Client: What chemical problem does this site on holo-[acyl-carrier-protein] synthase from Eubacteriales pose for an antibody Fv?

Target: MIGVDMVEIERIKKLIEKNERFIERNFSEKERILFREKANPLQSISANFAGKEAVSKVFGTGIRGFNLNDISIERDDLGKPIVVLYNGALEQARRQRIQRVELSLSHTSEHAIAFAIAIFETT

Starting design: VH: QVQLVQSGAEVKKPGASVKVSCKASGYDITLDYIHWVRQAPGQGLEWMGEIIPLLGFTNYNEKFNTRVTMTRDTSTSTVYMELSSLRSEDTAVYYCVLSKGSRKSGAFDYWGQGTTVTVSS VL: DIQLTQSPSFLSASVGDRVTITCSASTSVKYVEWYQQKPGKAPKLLIYTTSNLESGVPSRFSGSGSGTEFTLTISSLQPEDFATYYCHQDSSKSATFGQGTKLEIK

Here is the predicted structure of the unmutated complex.
């Protein structure tokens, strides 16, 4: 199963500027640490948000039975995005026999895009 | 002046669905949270979920996650809450609520007048 | 979910009394809000971010607390203050309310 999402970075910027709770409600603690380490986190925030949306589309259910911060877009030692699922999002993946989700992120000055693909358990 | 005007009272049979509308005036709601809260007769307040109208992004209380759908139409400044598979315990007043994103806390700033939904055989 | 428990659930008091309502959270929360609700009306925001008065709310209302314990105080009760009061939190993945405190005239 495949999920793709694209967001306008300006929309994310407006939300962050006018909504003081958007980051804490929608991003995991590890994601928030990642953002605090950057001088200009806007592109990373936008890309991670698109990543969460793309991952939720892989499930095919939308965001039901879990919160968006249960889909954590983290980075490995080489800076590659890693999908880490918690709580209800992890349970959803288990019900669908998803072993892991691979994610690719890209952006321009105006848009962030995410592509997610499910890797299923071998039977 | 912010004003949230909800659709009128509804009477439904068990198993039906209800869709309540909430129209905002005097304020651009796209960047804030819009919540739905219900109150059964003689009972307290129960949060059902939220939507960010700009993104159409929703977060539902687990109690309702399979039965509730929240949507919006930004061109008319309107949000909707649909509750399916109604039961008698869903009899309540349903409120839409605007929570200003500019606050540090998620205070529920402005409340609609409420919509009475009665579910009876 | 974070549970909020208000104490007392019912309170009978006279005009001029000092009234304190407590809100206890099942785990630490960052902020609590307080609402007043009169019969047949939607709730009205009184206190946001634990201790800040909403515009137009009389100064006899005050909020305080941190962690798991929060209070609403009415320093000198007025006739228009007889209502049901709710605490509320939105620091978790969901919003929750206390069960309410009904304040009645003695």
């Amino acid at each position: 199963m495949i999920g793709v999402d694209m967001v306008e970075i300006e929309r994310i910027k407006k939300l962050i500027e006018k909504n003081e709770r958007f980051i804490e409600r929608n991003f995991s603690e590890k994601e928030r640490i990642l953002f605090r380490e950057k001088a200009n986190p806007l592109q990373s925030i936008s890309a991670n948000f698109a990543g969460k949306e793309a991952v939720s589309k892989v499930f095919g259910t939308g965001i039901r039975g879990f919160n968006l911060n249960d889909i954590s877009i983290e980075r490995d030692d080489l800076g590659k995005p890693i999908v880490v699922l918690y709580n209800g999002a992890l349970e959803q993946a288990r019900r669908q026999r998803i072993q892991r989700v691979e994610l690719s992120l890209s952006h321009t000055s105006e848009h962030a895009i995410a592509f997610a693909i499910a890797i299923f358990e071998t039977t | 002046q912010v004003q949230l005007v909800q659709s009128g009272a509804e009477v439904k049979k068990p198993g039906a669905s209800v869709k309540v509308s909430c129209k905002a005036s005097g304020y651009d709601i796209t960047l804030d949270y819009i919540h739905w809260v219900r109150q059964a007769p003689g009972q307290g307040l129960e949060w059902m979920g939220e939507i960010i109208p700009l993104l159409g992004f929703t977060n539902y209380n687990e109690k309702f996650n399979t039965r509730v759908t929240m949507t919006r139409d930004t061109s008319t400044s309107t949000v909707y809450m649909e509750l399916s598979s109604l039961r008698s315990e869903d009899t309540a007043v349903y409120y839409c609520v605007l929570s200003k994103g500019s606050r540090k806390s998620g205070a529920f700033d402005y409340w609609g007048q409420g919509t009475t939904v009665t579910v009876s055989s | 979910d974070i549970q909020l428990t208000q104490s007392p659930s019912f309170l009978s008091a006279s005009v001029g009394d000092r009234v304190t309502i407590t809100c206890s959270a099942s785990t630490s929360v960052k902020y609590v809000e307080w609402y007043q609700q009169k019969p047949g009306k939607a709730p009205k925001l009184l206190i946001y971010t634990t201790s800040n008065l909403e515009s137009g709310v009389p100064s006899r209302f005050s909020g305080s607390g941190s962690g798991t314990e929060f209070t609403l105080t009415i320093s000198s009760l007025q006739p228009e203050d007889f209502a049901t009061y709710y605490c509320h939190q939105d620091s978790s993945k969901s919003a929750t309310f206390g069960q309410g405190t009904k304040l009645e005239i003695k």

Consultant: The binder must cover a hydrophobic patch, including L15, F22 and F49, while accommodating positive side chains such as K18, R21 and R25. Binder residues carry HC or LC for heavy or light chain; unprefixed residues are the target's. Numbering is sequential along each chain. All structures and binding effects here are computed, so they are plausible estimates rather than measurements.

Client: Is HC Y to L at position 33, with G to S at position 101, an upgrade or a downgrade?

Consultant: A predicted downgrade. HC Y33 lies against N19 and R25 and hydrogen-bonds to N26, whereas leucine only grazes N19. HC S101 meets K18 and N19 but loses glycine's backbone bond to E20. Either replacement could be responsible.

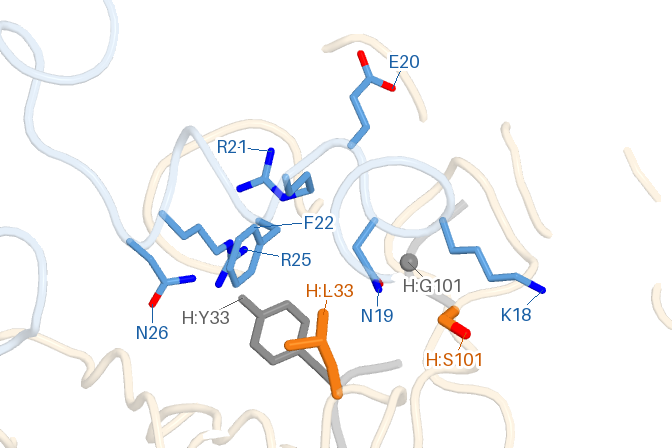
HC Y to L at position 33 and G to S at position 101 near N19, E20 and R25, with old side chains gray, new ones orange and target residues blue. Each close-up shows one of several predicted models, with close polar atoms joined by dashes; the discussion ignores those that don't recur across predictions.

Client: Does HC Y to K at position 33, with R to H at position 103, improve binding?

Consultant: No, predicted binding is far worse. HC R103 only skims E20 and R21, so lysine's charge near R25 is the likelier cause, but the variant's placement is too uncertain to read contacts.

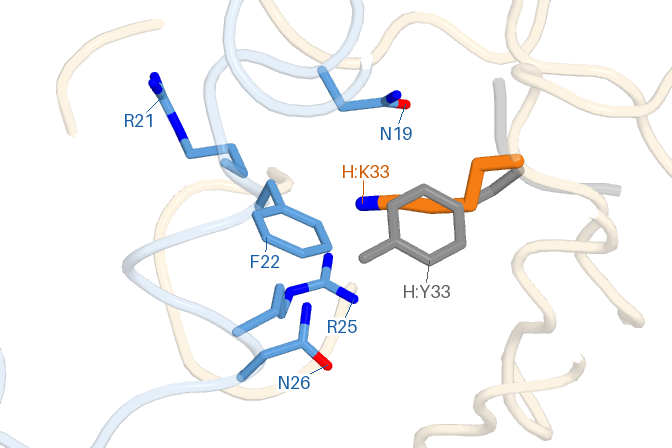
HC Y to K at position 33, near N19, R25 and N26.

Client: What's the likely effect of HC E to M at position 50 with G to A at position 106?

Consultant: Likely no real change. HC M50 gives up a salt bridge to R25, and LC D90 loses its bridge to R21, while HC A106 settles against R21. Gains may offset losses.

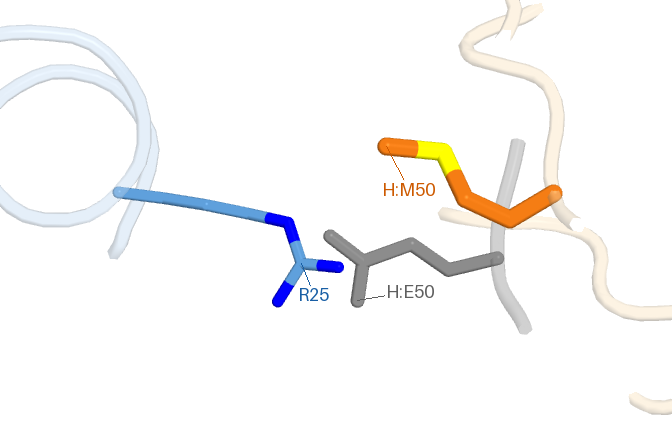
HC E to M at position 50, beside R25.

Client: Characterise HC S to G at position 105 with G to E at position 106.

Consultant: Unfavourable: modelled binding suffers. Both original residues brush R21. HC E106 now forms a salt bridge with it, while HC G105 makes no lasting contact. These contacts don't explain the loss.

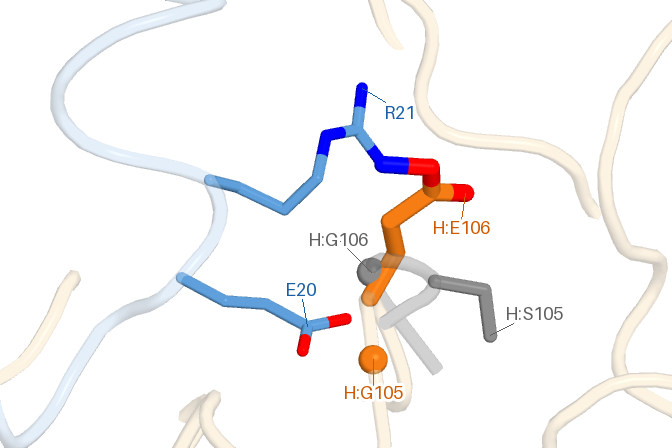
HC S to G at position 105 and G to E at position 106, near E20 and R21.

Client: Does LC D to H at position 90 reduce the hold on the target?

Consultant: Yes, the predicted hold is greatly reduced. Histidine still hydrogen-bonds to R21, but aspartate's salt bridges to R21 and R25 vanish. These arginines probably need a negative partner here.

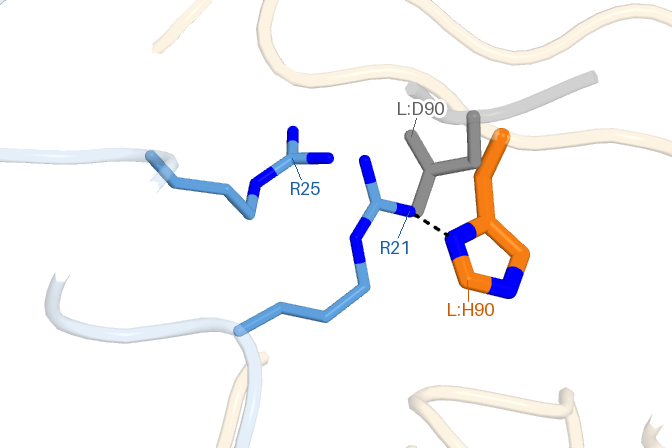
LC D to H at position 90, beside R21 and R25.

Client: Does HC L to E at position 31 strengthen binding?

Consultant: No, computed binding stays roughly where it is. Glutamate keeps the K18 contact and backbone bond to N19 but leaves K14 and L15. Despite the nearby lysines, it forms no salt bridge.

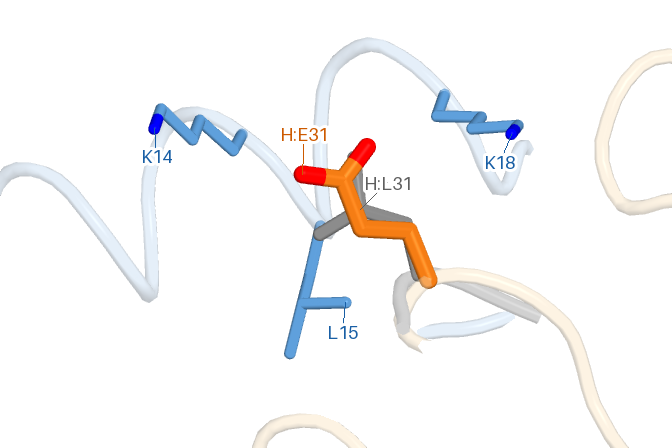
HC L to E at position 31, near K14, L15 and K18.

Client: Is HC Y to K at position 33, with S to A at position 102, an upgrade or a downgrade?

Consultant: A large predicted downgrade. HC K33 loses tyrosine's contacts and puts positive charge beside R25, suggesting repulsion. HC A102 also drops serine's backbone bond to K18, so the cause isn't isolated.

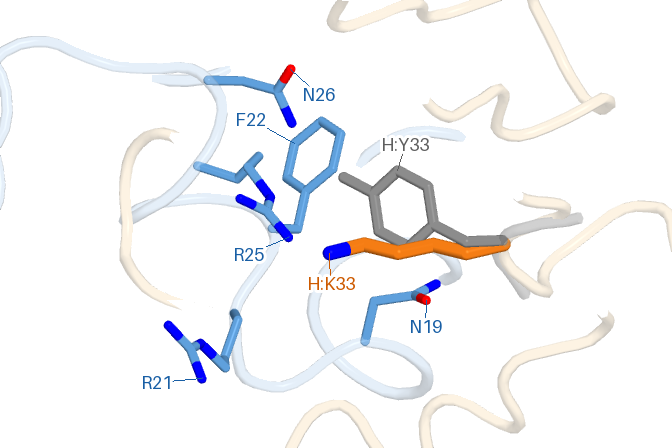
HC Y to K at position 33, near R21, R25 and N26.

Client: Does HC S to G at position 99 make it bind better?

Consultant: No, it is expected to bind worse. Neither residue has a stable target contact, so direct interactions don't explain this. Glycine may loosen the CDR-H3 loop.

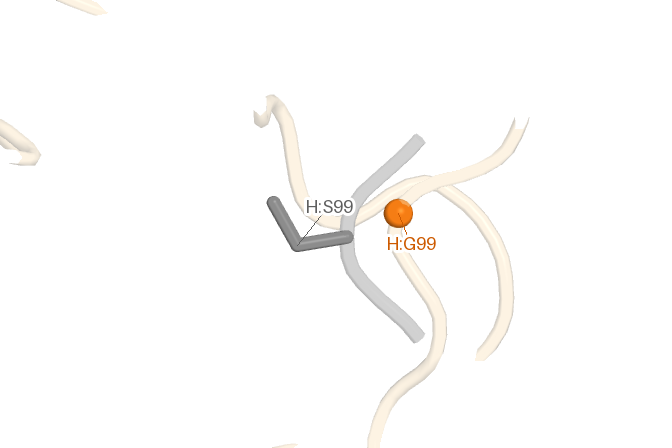
HC S to G at position 99, with no target residue close enough to draw.

Client: What's the likely effect of HC L to M at position 55?

Consultant: Likely no real change. Leucine covers L15, F22 and F49; methionine keeps only F49. HC L54 picks up L15, perhaps compensating. The starting design remains the baseline.

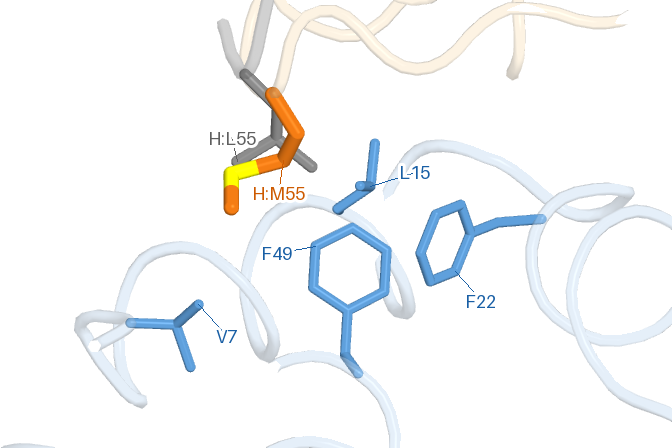
HC L to M at position 55, near L15, F22 and F49.

Client: Characterise HC I to L at position 52 with K to L at position 100.

Consultant: Favourable: predicted binding improves, and both replacements enter the baseline. In CDR-H2, HC L52 keeps isoleucine's contacts with L15 and F22, and HC L54 gains L15. HC L100 makes a backbone hydrogen bond to R21, where lysine has no persistent contact. Better hydrophobic fit or less positive charge could each help.

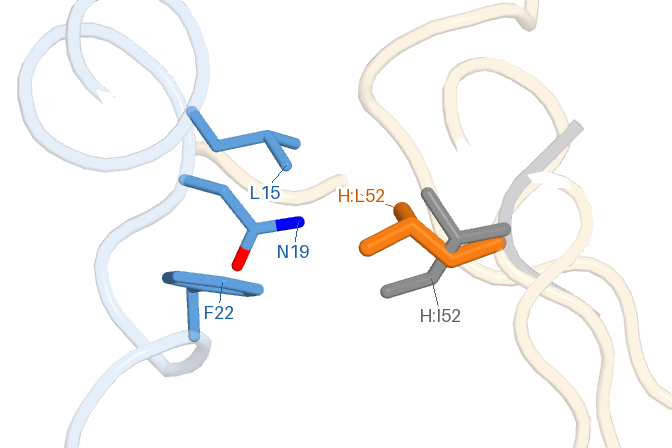
HC I to L at position 52, near L15, N19 and F22.

Client: Does HC S to A at position 99 reduce the hold?

Consultant: Yes, the modelled hold is reduced. In this baseline HC S99 hydrogen-bonds to R21. Alanine loses that bond, and the backbone bonds from HC L100, HC R103 and HC S105 to R21 go too. The hydroxyl may organise the loop.

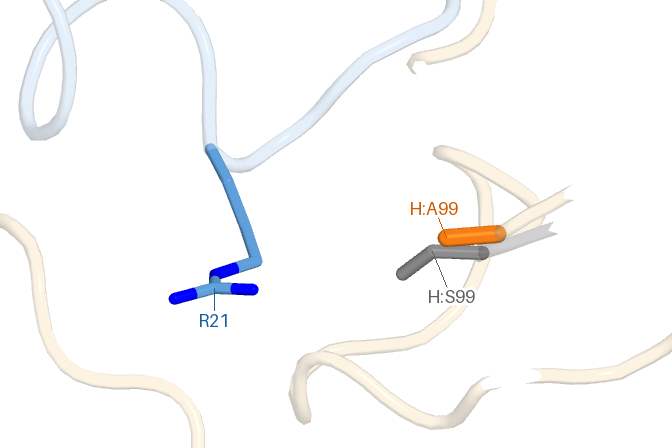
HC S to A at position 99, beside R21.

Client: Does HC G to A at position 101 strengthen binding?

Consultant: No, predicted binding stays about level. Alanine preserves the backbone bond to E20 and adds contact with N19, so a methyl group seems tolerated.

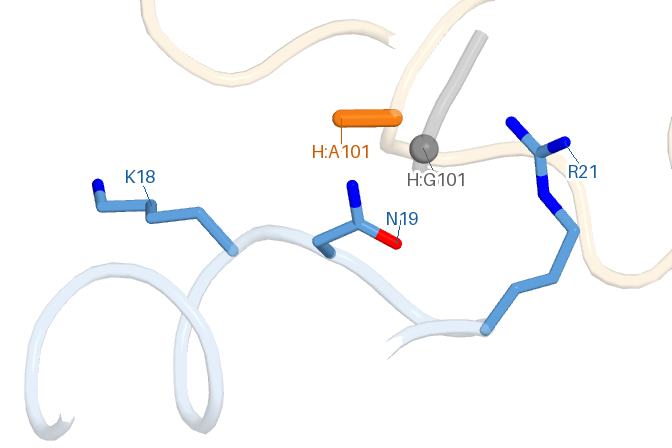
HC G to A at position 101, near K18, N19 and R21.

Client: Is HC F to L at position 57 an upgrade or a downgrade?

Consultant: A predicted upgrade, and it joins the baseline. Phenylalanine touches F49, I63 and L68; leucine retains only L68. Elsewhere, HC N65 gains a hydrogen bond to the G65 backbone, and LC K93 a salt bridge to D70. The smaller side chain may let neighbouring regions seat better.

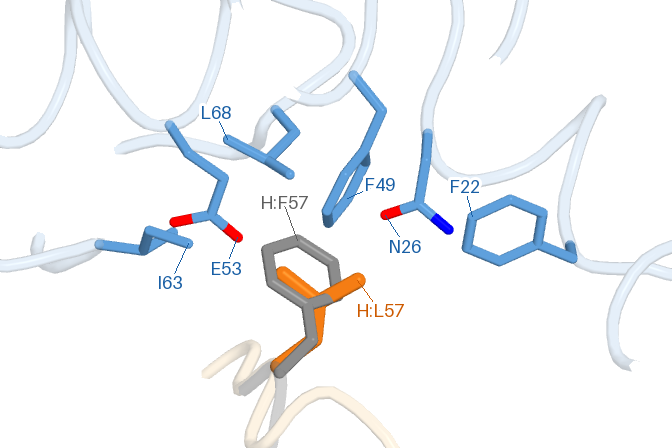
HC F to L at position 57, near F49, I63 and L68.

Client: Does HC Y to L at position 33, with L to G at position 52, improve binding?

Consultant: No, computed binding is far worse, and no reliable bound arrangement emerges. Removing both the tyrosine that meets R25 and N26 and the leucine covering L15 and F22 may strip away too much support.

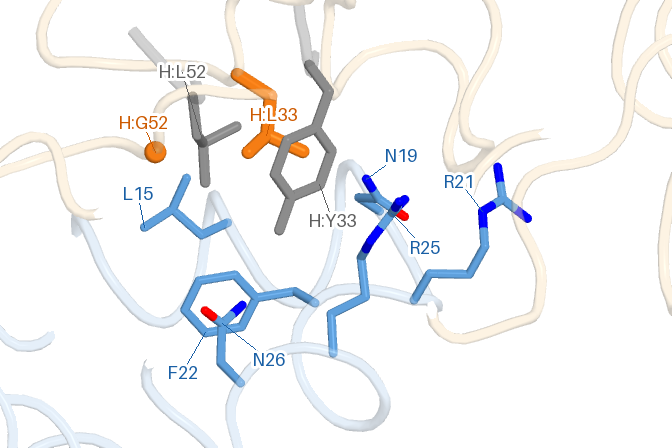
HC Y to L at position 33 and L to G at position 52, near L15, F22 and R25.

Client: What's the likely effect of HC Y to T at position 33 with K to P at position 104?

Consultant: A predicted gain in binding, so both enter the baseline. HC T33 gives up R25 and N26 and only grazes N19 and R21. HC P104, like the lysine, skims E20 and R21. Meanwhile HC L57 gains F22 and N26, HC L54 regains L15, and framework contacts with R64 fall away. Threonine may allow closer seating, while proline removes a positive charge and may stiffen the loop; neither can take sole credit.

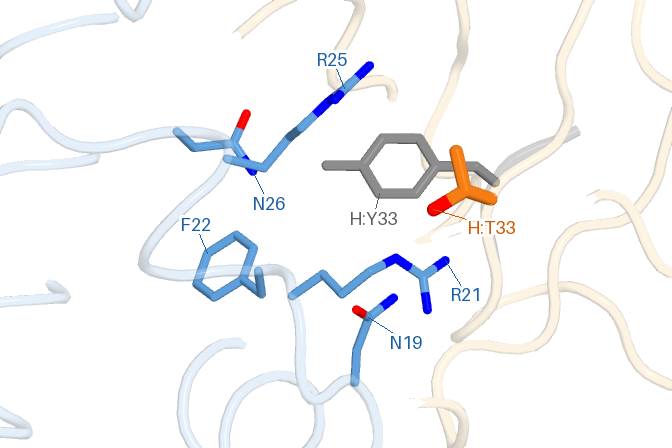
HC Y to T at position 33, near N19, R21, R25 and N26.

Client: Characterise HC L to W at position 54 with S to E at position 102.

Consultant: Unfavourable: predicted binding suffers. Tryptophan keeps leucine's contacts with R11 and L15 and adds K14, while HC E102, like serine, only brushes K18 and E20. However, HC L57 and HC N59 lose N26, so a shift in seating may outweigh the local gain.

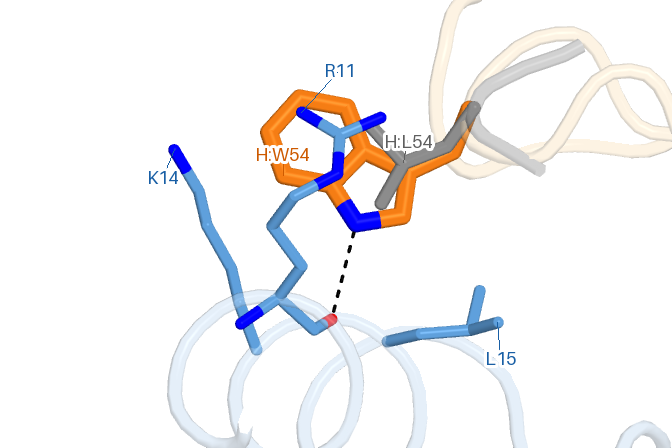
HC L to W at position 54, near R11, K14 and L15.

Client: Does HC S to R at position 99 reduce the hold?

Consultant: Yes, the expected hold is much weaker. Serine's hydrogen bond to R21 gives way to an arginine pressed against that residue, probably bringing repulsion and crowding. HC L57 also loses F22 and N26.

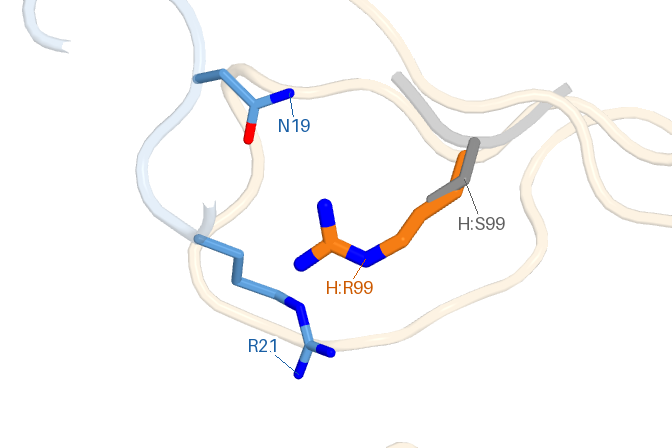
HC S to R at position 99, near N19 and R21.

Client: Which design is best overall?

Consultant: The baseline carrying HC T33, HC L52, HC L57, HC L100 and HC P104. It is predicted to bind far better than the start, with a confidently modelled interface.

Its sequence: VH: QVQLVQSGAEVKKPGASVKVSCKASGYDITLDTIHWVRQAPGQGLEWMGEILPLLGLTNYNEKFNTRVTMTRDTSTSTVYMELSSLRSEDTAVYYCVLSLGSRPSGAFDYWGQGTTVTVSS VL: DIQLTQSPSFLSASVGDRVTITCSASTSVKYVEWYQQKPGKAPKLLIYTTSNLESGVPSRFSGSGSGTEFTLTISSLQPEDFATYYCHQDSSKSATFGQGTKLEIK

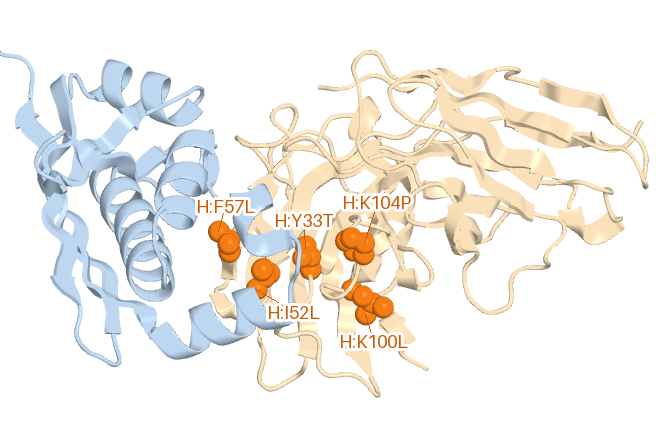
The whole final complex, with the target pale blue, the binder pale orange and side chains that differ from the start as orange spheres.

Client: What does this target want from a binder?

Consultant: The predictions favour medium-sized hydrophobic side chains in CDR-H2, where HC L52, HC L54, HC L55 and HC L57 together cover L15, F22, F49 and L68. The arginines call for polar partners: the small hydroxyl of HC S99 and the CDR-H3 backbone for R21, and the acidic LC D90 for R25. HC E50 also pairs with R25 but appears more replaceable.

At HC position 33, variants with leucine or lysine fare worse and the one with threonine fares better, always alongside another replacement. The predictions argue against putting positive charge near R21 or R25, losing the LC D90 acid or the HC S99 hydroxyl, and assuming that extra bulk or an added salt bridge must help.